# Reshaping a minibinder against an M67 family peptidase

The surface covered by this binder took in two helical stretches, a strand and neighbouring loops of an M67 family peptidase from a Chloroflexota bacterium. It mixed nonpolar and aromatic side chains with charged ones.

The target sequence: MLTIYTDLLRALEAHLEAAYPNEGAGLLLGVVGDGGKRVSAILTLENRWDGAEQYHRFLLTPQDMLRGEQEAARRGLDVIGIFHSHPDHPAEPSGFDREWALPWYSYLITTVAQGRATRSRSWLLKDDRSGYDEEAVQITEQRPPSTDHAPLEKA

The starting binder, a helical protein of 94 residues: MEELFEELRENIKEGDIIGAIETVIEIFEESGDKEEFYKAFNIVISLLENKGVVEKKEYRPLFSQLFLRVKSKDLGFSYEEIEKVLDKFIELLK

Folding the sequences together gives this model.
């Protein structure tokens, strides 16, 4: 189960919409409990794929992940997932997504149809790397009494 | 290079996850030899085998960095070589 607050979901959607027709991306920062993962902050990233292929591809660099790990550590959080968009395509992992996927991380994929975010689905790579399991996404409006929310979140 | 591996051992012993990541990056940047990267994987695995379950999970970012850096370079790692290390990583972090 991946739990995300409505305002964080809308913030990542706005970032992904702004990247259209290219793929947008970022990191999910949060905590892990017995009931699953809870997203407490997001970190938006710029697509670093060079050239015209940005509309088909996002590349998570080791530098992007390090930036996320440092930010998460500063907040007492973990990097728990990656989010990215599929412009005008289903919210399902591609072959390129699978090639670069790591076990355990949640891969939140959002369809951006004609510049509008429409559907977000979360995926977990199987331990044998043979494919994905879909992870349930729970959207909630209630925030915990905490100061660990992302400074990069935009209204 | 041996100084960097000693630094990596100290980072893990002290629980310095960000420092361990920075040291792995330096090993990667100063070496073009896949044997050095494979040695780095084995050092991390060996040290984490002696840690408690909760502490091992905190080192997941280090394995992610190793994986992403190996994937982003053409150093001739076979699928089987990477898979062995990744399977061990998953086992340790359960």
């Amino acid at each position: 189960m991946l739990t995300i607050y409505t305002d964080l979901l809308r913030a990542l959607e706005a970032h992904l919409e702004a990247a259209y027709p290219n793929e947008g991306a970022g990191l999910l920062l949060g905590v892990v409990g017995d009931g699953g993962k809870r997203v407490s902050a997001i970190l938006t990233l710029e697509n670093r794929w060079d050239g015209a292929e940005q509309y088909h591809r996002f590349l998570l660099t080791p530098q992007d992940m390090l930036r996320g790990e440092q930010e998460a550590a500063r907040r007492g959080l973990d990097v728990i997932g990656i989010f990215h968009s599929h412009p005008d395509h289903p919210a399902e992992p591609s072959g390129f997504d699978r090639e670069w996927a790591l076990p355990w991380y949640s891969y939140l994929i959002t369809t951006v149809a004609q510049g509008r975010a429409t559907r977000s689905r979360s995926w977990l790579l199987k331990d044998d790397r043979s494919g994905y399991d879909e992870e349930a996404v729970q959207i909630t409006e209630q925030r915990p009494p905490s100061t660990d929310h992302a400074p990069l979140e935009k209204a | 290079m041996e100084e960097l591996f000693e630094e990596l051992r100290e980072n893990i012993k002290e629980g310095d996850i960000i420092g361990a990541i920075e040291t792995v990056i330096e090993i990667f940047e100063e070496s073009g030899d896949k044997e050095e990267f494979y040695k780095a994987f084995n050092i991390v695995i060996s040290l984490l085998e002696n840690k408690g379950v909760v502490e091992k999970k905190e080192y997941r970012p280090l394995f992610s960095q190793l994986f992403l850096r190996v994937k982003s370079k053409d150093l001739g790692f076979s699928y089987e070589e990477i898979e062995k290390v990744l399977d061990k990583f998953i086992e340790l972090l359960k």

Every structure and binding outcome here was predicted by computer, and none was measured. Each trial made replacements in the best binder so far, which we call the template.

## Trial 1: E22Y and V85I

With E22Y and V85I, predicted affinity fell sharply. Binder Glu22, on helix 2, had only grazed target Gln70, and binder Val85, on helix 5, had no lasting contact. The variant could not be placed reliably, and such slim contacts did not explain why.

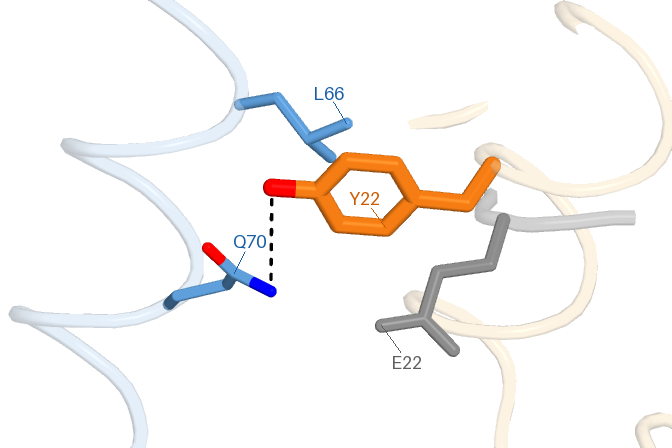
E22Y near target Leu66 and Gln70, with the old side chain gray, the new one orange and target residues blue. Here and below, any dashes link polar atoms that lie close in one sampled model; a bond that most other predictions lack is treated as absent in the text.

## Trial 2: P61D and L68N

With P61D and L68N in helix 4, the binder was predicted to fall far short of the template. Its Pro61 had rested against target Glu69, and its Leu68 against target Pro62, Met65 and Leu102. No dependable pose emerged. An acid facing an acid, or an amide in a greasy patch, could have been responsible.

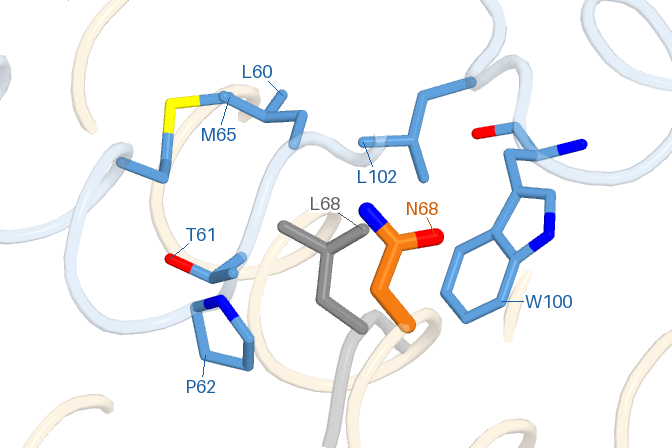
L68N, overlaid on the earlier pose, with target Pro62, Met65 and Leu102.

## Trial 3: G15E, D74A and L92F

The G15E, D74A and L92F variant bound far more weakly than the template in the model, with no trustworthy pose. None of the original residues, two in loops and one in helix 5, had touched the target consistently, so contacts offered no explanation.

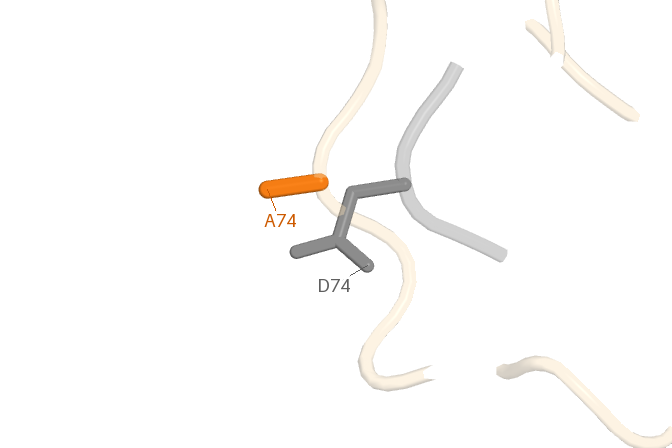
D74A, with no target residue near enough to be drawn.

## Trial 4: I18S and K71N

After I18S and K71N, expected affinity decreased. On helix 2, Ser18 lost the packing that Ile18 had made against target Glu69, Gln70 and Ala73. On helix 4, Asn71 still touched target Trp100, but traded Lys71's salt bridge with target Glu99 for a backbone hydrogen bond. New contacts elsewhere, including a salt bridge from binder Lys57 to target Asp78, apparently did not compensate.

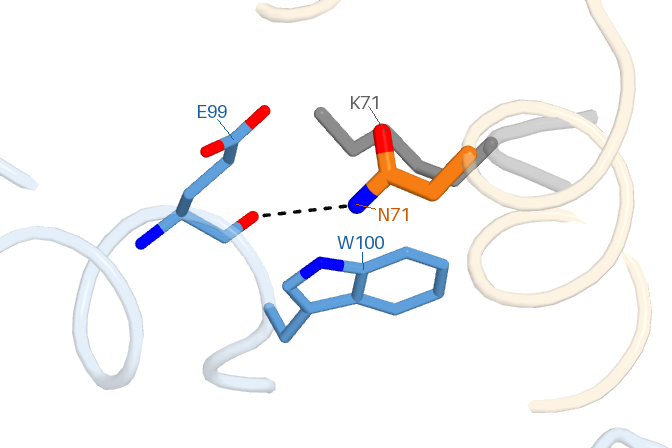
K71N beside target Glu99 and Trp100.

## Trial 5: R60E and I90N

Carrying R60E and I90N, the binder badly underperformed the template in the prediction, and its position was uncertain. Its Arg60, on helix 4, had lain against target Trp104 and Tyr105, and its Ile90, on helix 5, against target Pro103 and Asp127. Shorter or more polar side chains probably suited those rings less well.

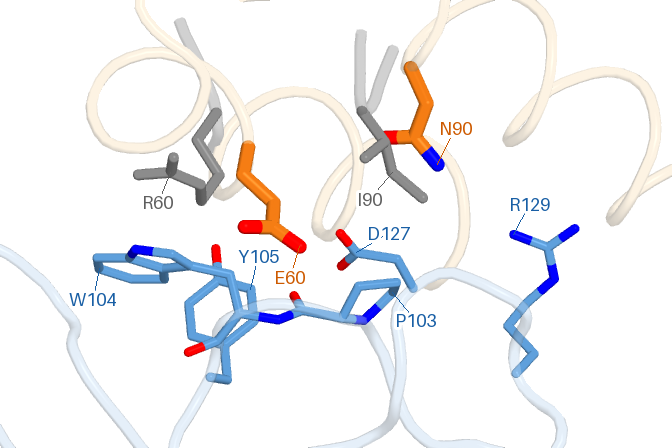
R60E and I90N, overlaid on the earlier pose, with target Pro103, Trp104, Tyr105 and Asp127.

## Trial 6: V54H, V85I and L92F

For the V54H, V85I and L92F variant, computed binding was far stronger than the template's. On helix 4, His54 reached target Pro103, where Val54 had made no stable contact. Binder positions 85 and 92 stayed off the target, and binder Glu83 stopped packing against target Arg129.

Histidine's ring against the proline was a plausible source of the gain, though it was never tested alone. The other replacements had appeared in trials 1 and 3, so they were evidently tolerable in the right company. All three entered the template.

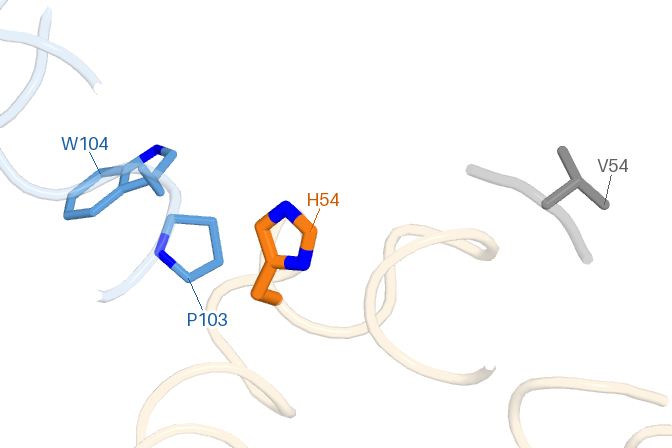
V54H near target Pro103 and Trp104, with the old binder overlaid on the new pose.

## Trial 7: R60Y and Q65G

Given R60Y and Q65G, predicted affinity dropped steeply, leaving no credible pose. Binder Gln65, on helix 4, had packed against target Pro62 and hydrogen-bonded to its backbone. Glycine could supply neither side-chain contact and tends to loosen helices, while tyrosine may have fitted target Trp104 and Tyr105 less well than arginine.

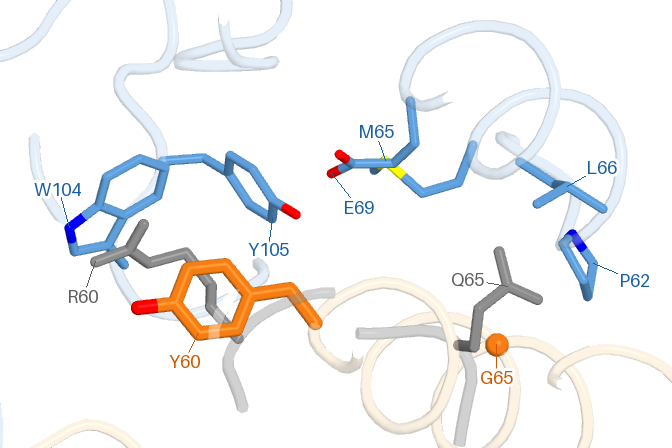
R60Y and Q65G with target Pro62, Trp104 and Tyr105.

## Trial 8: F63Y and S64R

With F63Y and S64R in helix 4, the modelled binder trailed far behind the template. Its Tyr63 lost phenylalanine's contact with target Pro103. Its Arg64 kept serine's hydrogen bond to target Tyr105 and added a salt bridge with target Glu69, but left target Leu102. The new charge pair perhaps mattered less than the lost nonpolar packing.

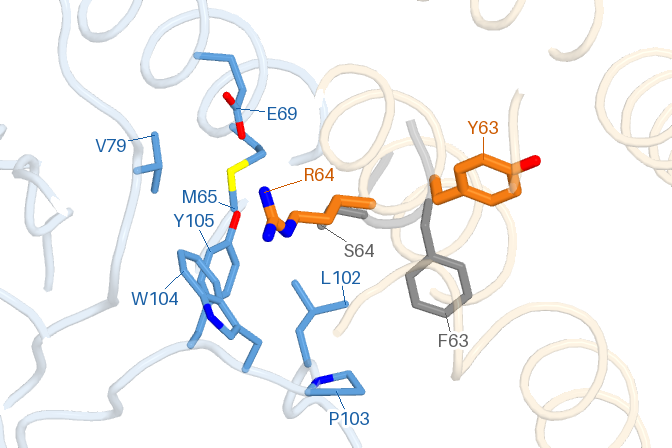
S64R and F63Y with target Glu69, Leu102, Pro103 and Tyr105.

## Trial 9: R60M and P61F

The R60M and P61F variant was expected to bind much less strongly than the template, and had no reliable placement. Methionine lacked the flat, charged tip that binder Arg60 could offer target Trp104 and Tyr105. Phenylalanine may also have been too bulky where proline had met target Glu69.

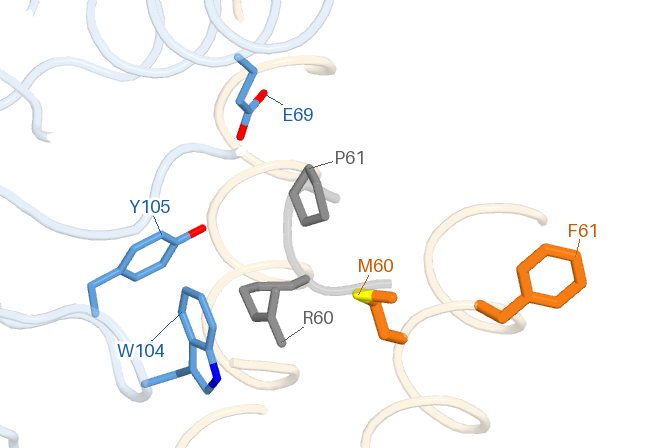
P61F and R60M, overlaid on the earlier pose, with target Glu69, Trp104 and Tyr105.

## Trial 10: F63L, K71L and S72G

Following F63L, K71L and S72G, computed affinity declined greatly and the pose became doubtful. Binder Phe63 had touched target Pro103, while binder Ser72, in a loop, only brushed the target. Leucine at 71 could not reproduce lysine's salt bridge and hydrogen bond with target Glu99, one likely cost.

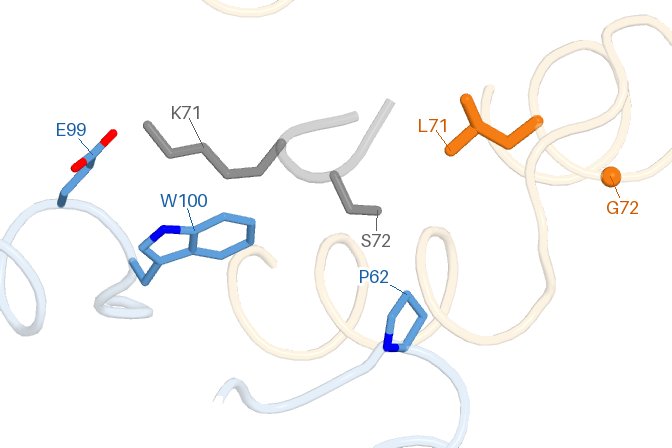
K71L and S72G, overlaid on the earlier pose, with target Pro62, Glu99 and Trp100.

## Trial 11: R60K and S64D

With R60K and S64D installed, the binder was predicted to do far worse than the template. Its Lys60 kept target Trp104 and hydrogen-bonded to the backbone of target Pro103, but lost target Tyr105. Its Asp64 retained serine's contacts with target Leu102 and Tyr105. So small a change in contacts hardly explained the drop, though burying an acid may have been costly.

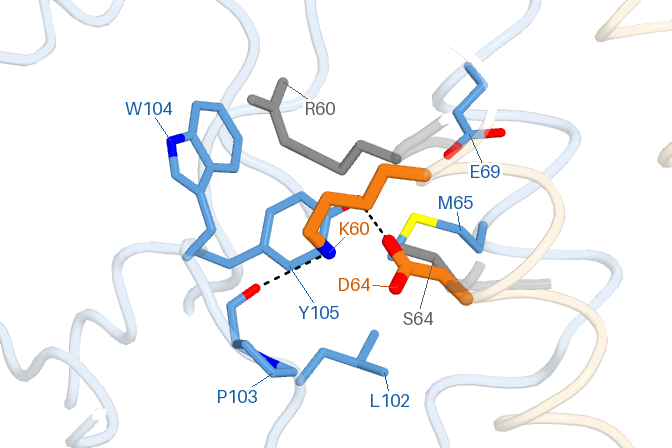
S64D and R60K with target Leu102, Pro103, Trp104 and Tyr105.

## Trial 12: R60K and L68S

Modelled binding of the R60K and L68S variant was far weaker than the template's, without a convincing pose. Binder Leu68 had nestled among target Leu60, Pro62, Met65 and Leu102. Small, polar serine would probably leave that patch unfilled, although the lysine could have shared the blame.

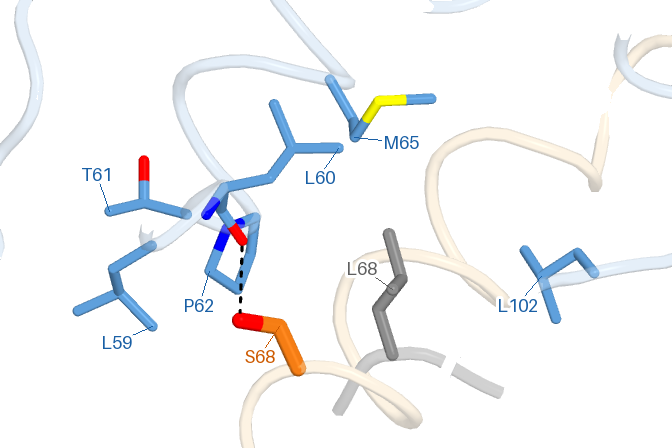
L68S with target Leu60, Pro62, Met65 and Leu102.

## Trial 13: E49I and S64E

On making E49I and S64E, we saw predicted affinity plunge, with no secure pose. Binder Glu49, on helix 3, had touched target Pro103 and formed a salt bridge with target Arg129, a bond isoleucine cannot make. Glutamate at 64 again brought charge to where serine had met target Leu102 and Tyr105.

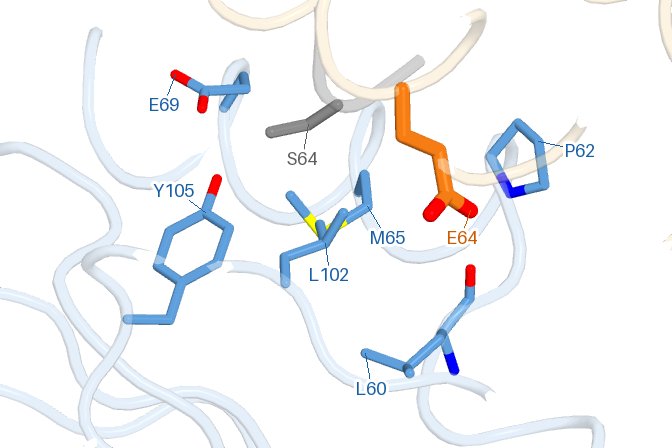
S64E with target Met65, Glu69, Leu102 and Tyr105.

## Trial 14: R60A and L68E

With R60A and L68E, the binder fell far below the template in the model and could not be positioned with certainty. Alanine was presumably too short to cover target Trp104 and Tyr105, and glutamate ill suited to leucine's nonpolar site around target Met65.

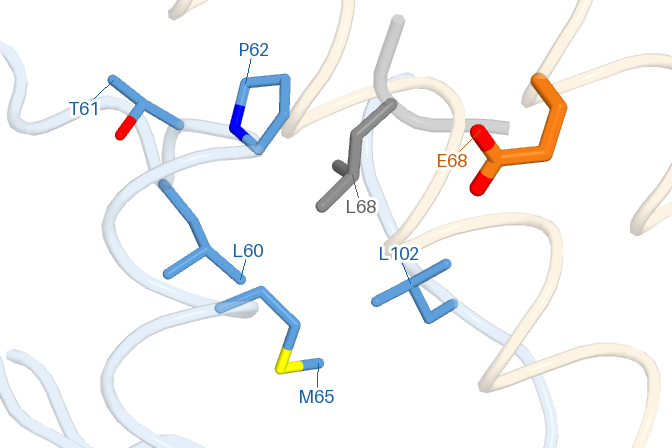
L68E, overlaid on the earlier pose, with target Leu60, Pro62, Met65 and Leu102.

## Trial 15: R69D, S72A and L86R

The R69D, S72A and L86R variant was computed to bind far less tightly than the template, and its pose was unresolved. Binder Arg69, on helix 4, had leaned on target Pro62, which short aspartate might not reach. Binder Ser72 and helix 5's Leu86 had little or no contact, leaving the cause unclear.

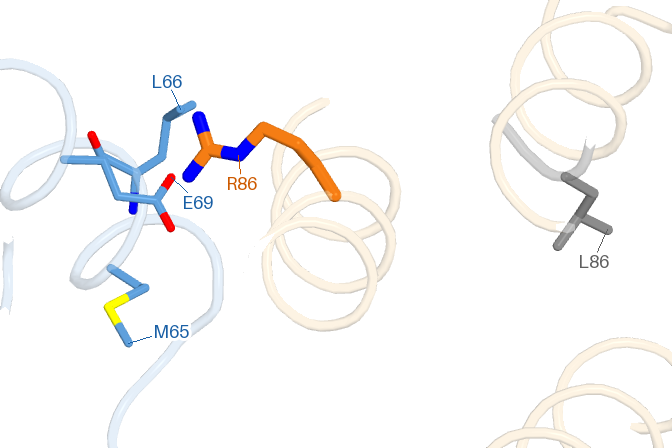
L86R, overlaid on the earlier pose, with target Met65, Leu66 and Glu69.

## Trial 16: E49I, H54Q and R69P

With E49I, H54Q and R69P, expected affinity fell a long way, and no firm pose remained. These removed the acid paired with target Arg129, the ring against target Pro103 and the arginine against target Pro62. Proline might also have distorted binder helix 4.

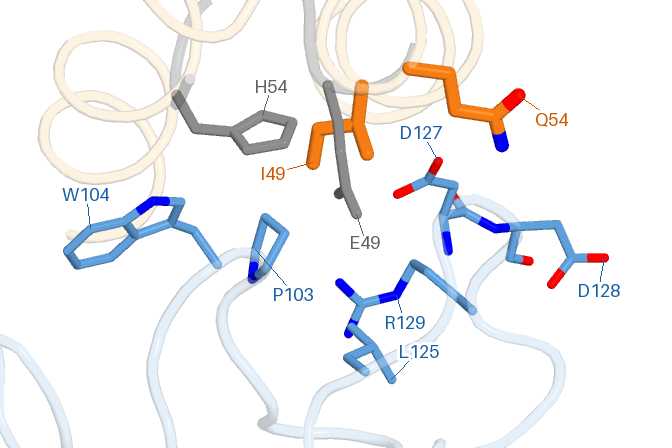
E49I and H54Q, overlaid on the earlier pose, with target Pro103, Trp104 and Arg129.

## Trial 17: E55K and S64T

With E55K and S64T in helix 4, the binder outperformed the template in the prediction. Its Lys55 made no lasting contact, but removed a negative charge near target Asp127. Its Thr64 kept serine's contacts with target Leu102 and Tyr105, added packing against target Met65 and Tyr105, and hydrogen-bonded to target Trp104. Binder Phe63, Leu68 and Ile90 also gained contacts.

Threonine keeps the hydroxyl and adds a methyl, which plausibly filled the site better, though relief from repulsion could equally have helped. Both replacements were carried forward.

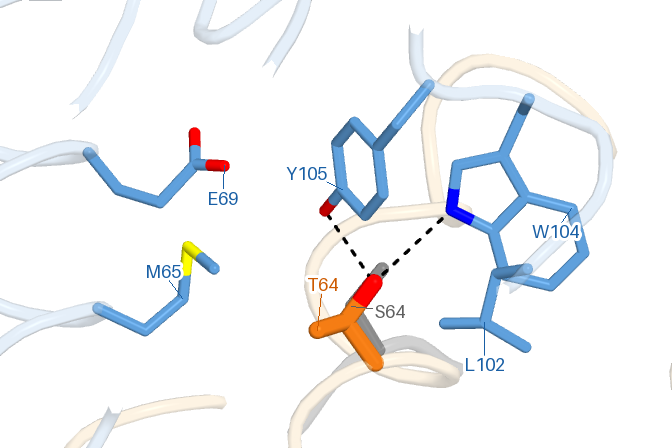
S64T with target Met65, Leu102, Trp104 and Tyr105.

## Trial 18: Q65R and K71E

For the Q65R and K71E variant, predicted binding was far weaker than the template's, with no reliable pose. Binder Gln65 and Lys71 had hydrogen-bonded to the backbone of target Pro62 and Glu99 respectively. Arginine may have been too long for the first site, and glutamate probably repelled at the second.

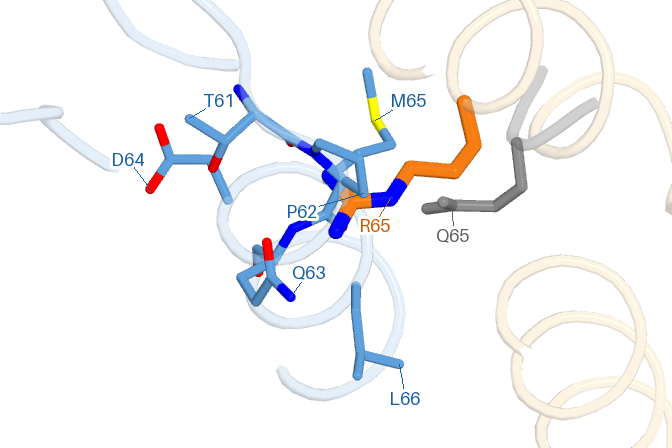
Q65R, overlaid on the earlier pose, with target Pro62, Gln63 and Met65.

## What this target wanted from a binder

The best design came from trial 17 and carried V54H, E55K, S64T, V85I and L92F. It was predicted to bind far better than the start, with a confidently modelled interface.

Its sequence: MEELFEELRENIKEGDIIGAIETVIEIFEESGDKEEFYKAFNIVISLLENKGVHKKKEYRPLFTQLFLRVKSKDLGFSYEEIEKILDKFIEFLK

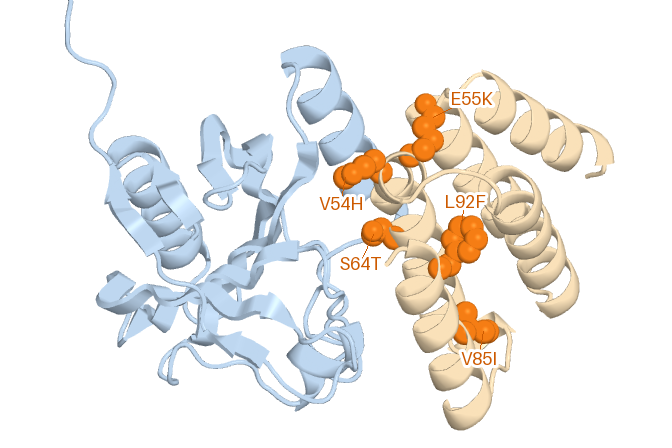
The whole final complex, with the target pale blue, the binder pale orange and side chains that differ from the start as orange spheres.

Replacements always came in groups, so preferences at single positions remained inferences. Binder helix 4 carried the core of the interface. There the predictions favored nonpolar Phe63, Phe67 and Leu68 against target Pro62, Trp100, Leu102 and Trp104, and a small, neutral hydroxyl side chain at 64, ideally threonine. They also favored keeping binder Arg60 against target Trp104, and binder Gln65 and Lys71 as hydrogen-bond donors to the target backbone. Binder His54 accompanied the largest gain, although its contact with target Pro103 did not persist.

On the flanks, binder Ile18, Ile21 and Ile25 covered the target helix around Leu66. Binder Glu83 and Asp87 paired with target Arg129, beside the nonpolar binder Leu86, Ile90 and Leu93.

The predictions disfavored variants with charge at binder position 64, polar residues at 68, or substitutes for binder Arg60, Gln65 or Lys71. They leaned toward keeping acids away from target Glu99 and Asp127, and toward preserving close nonpolar packing over trading it for a new salt bridge.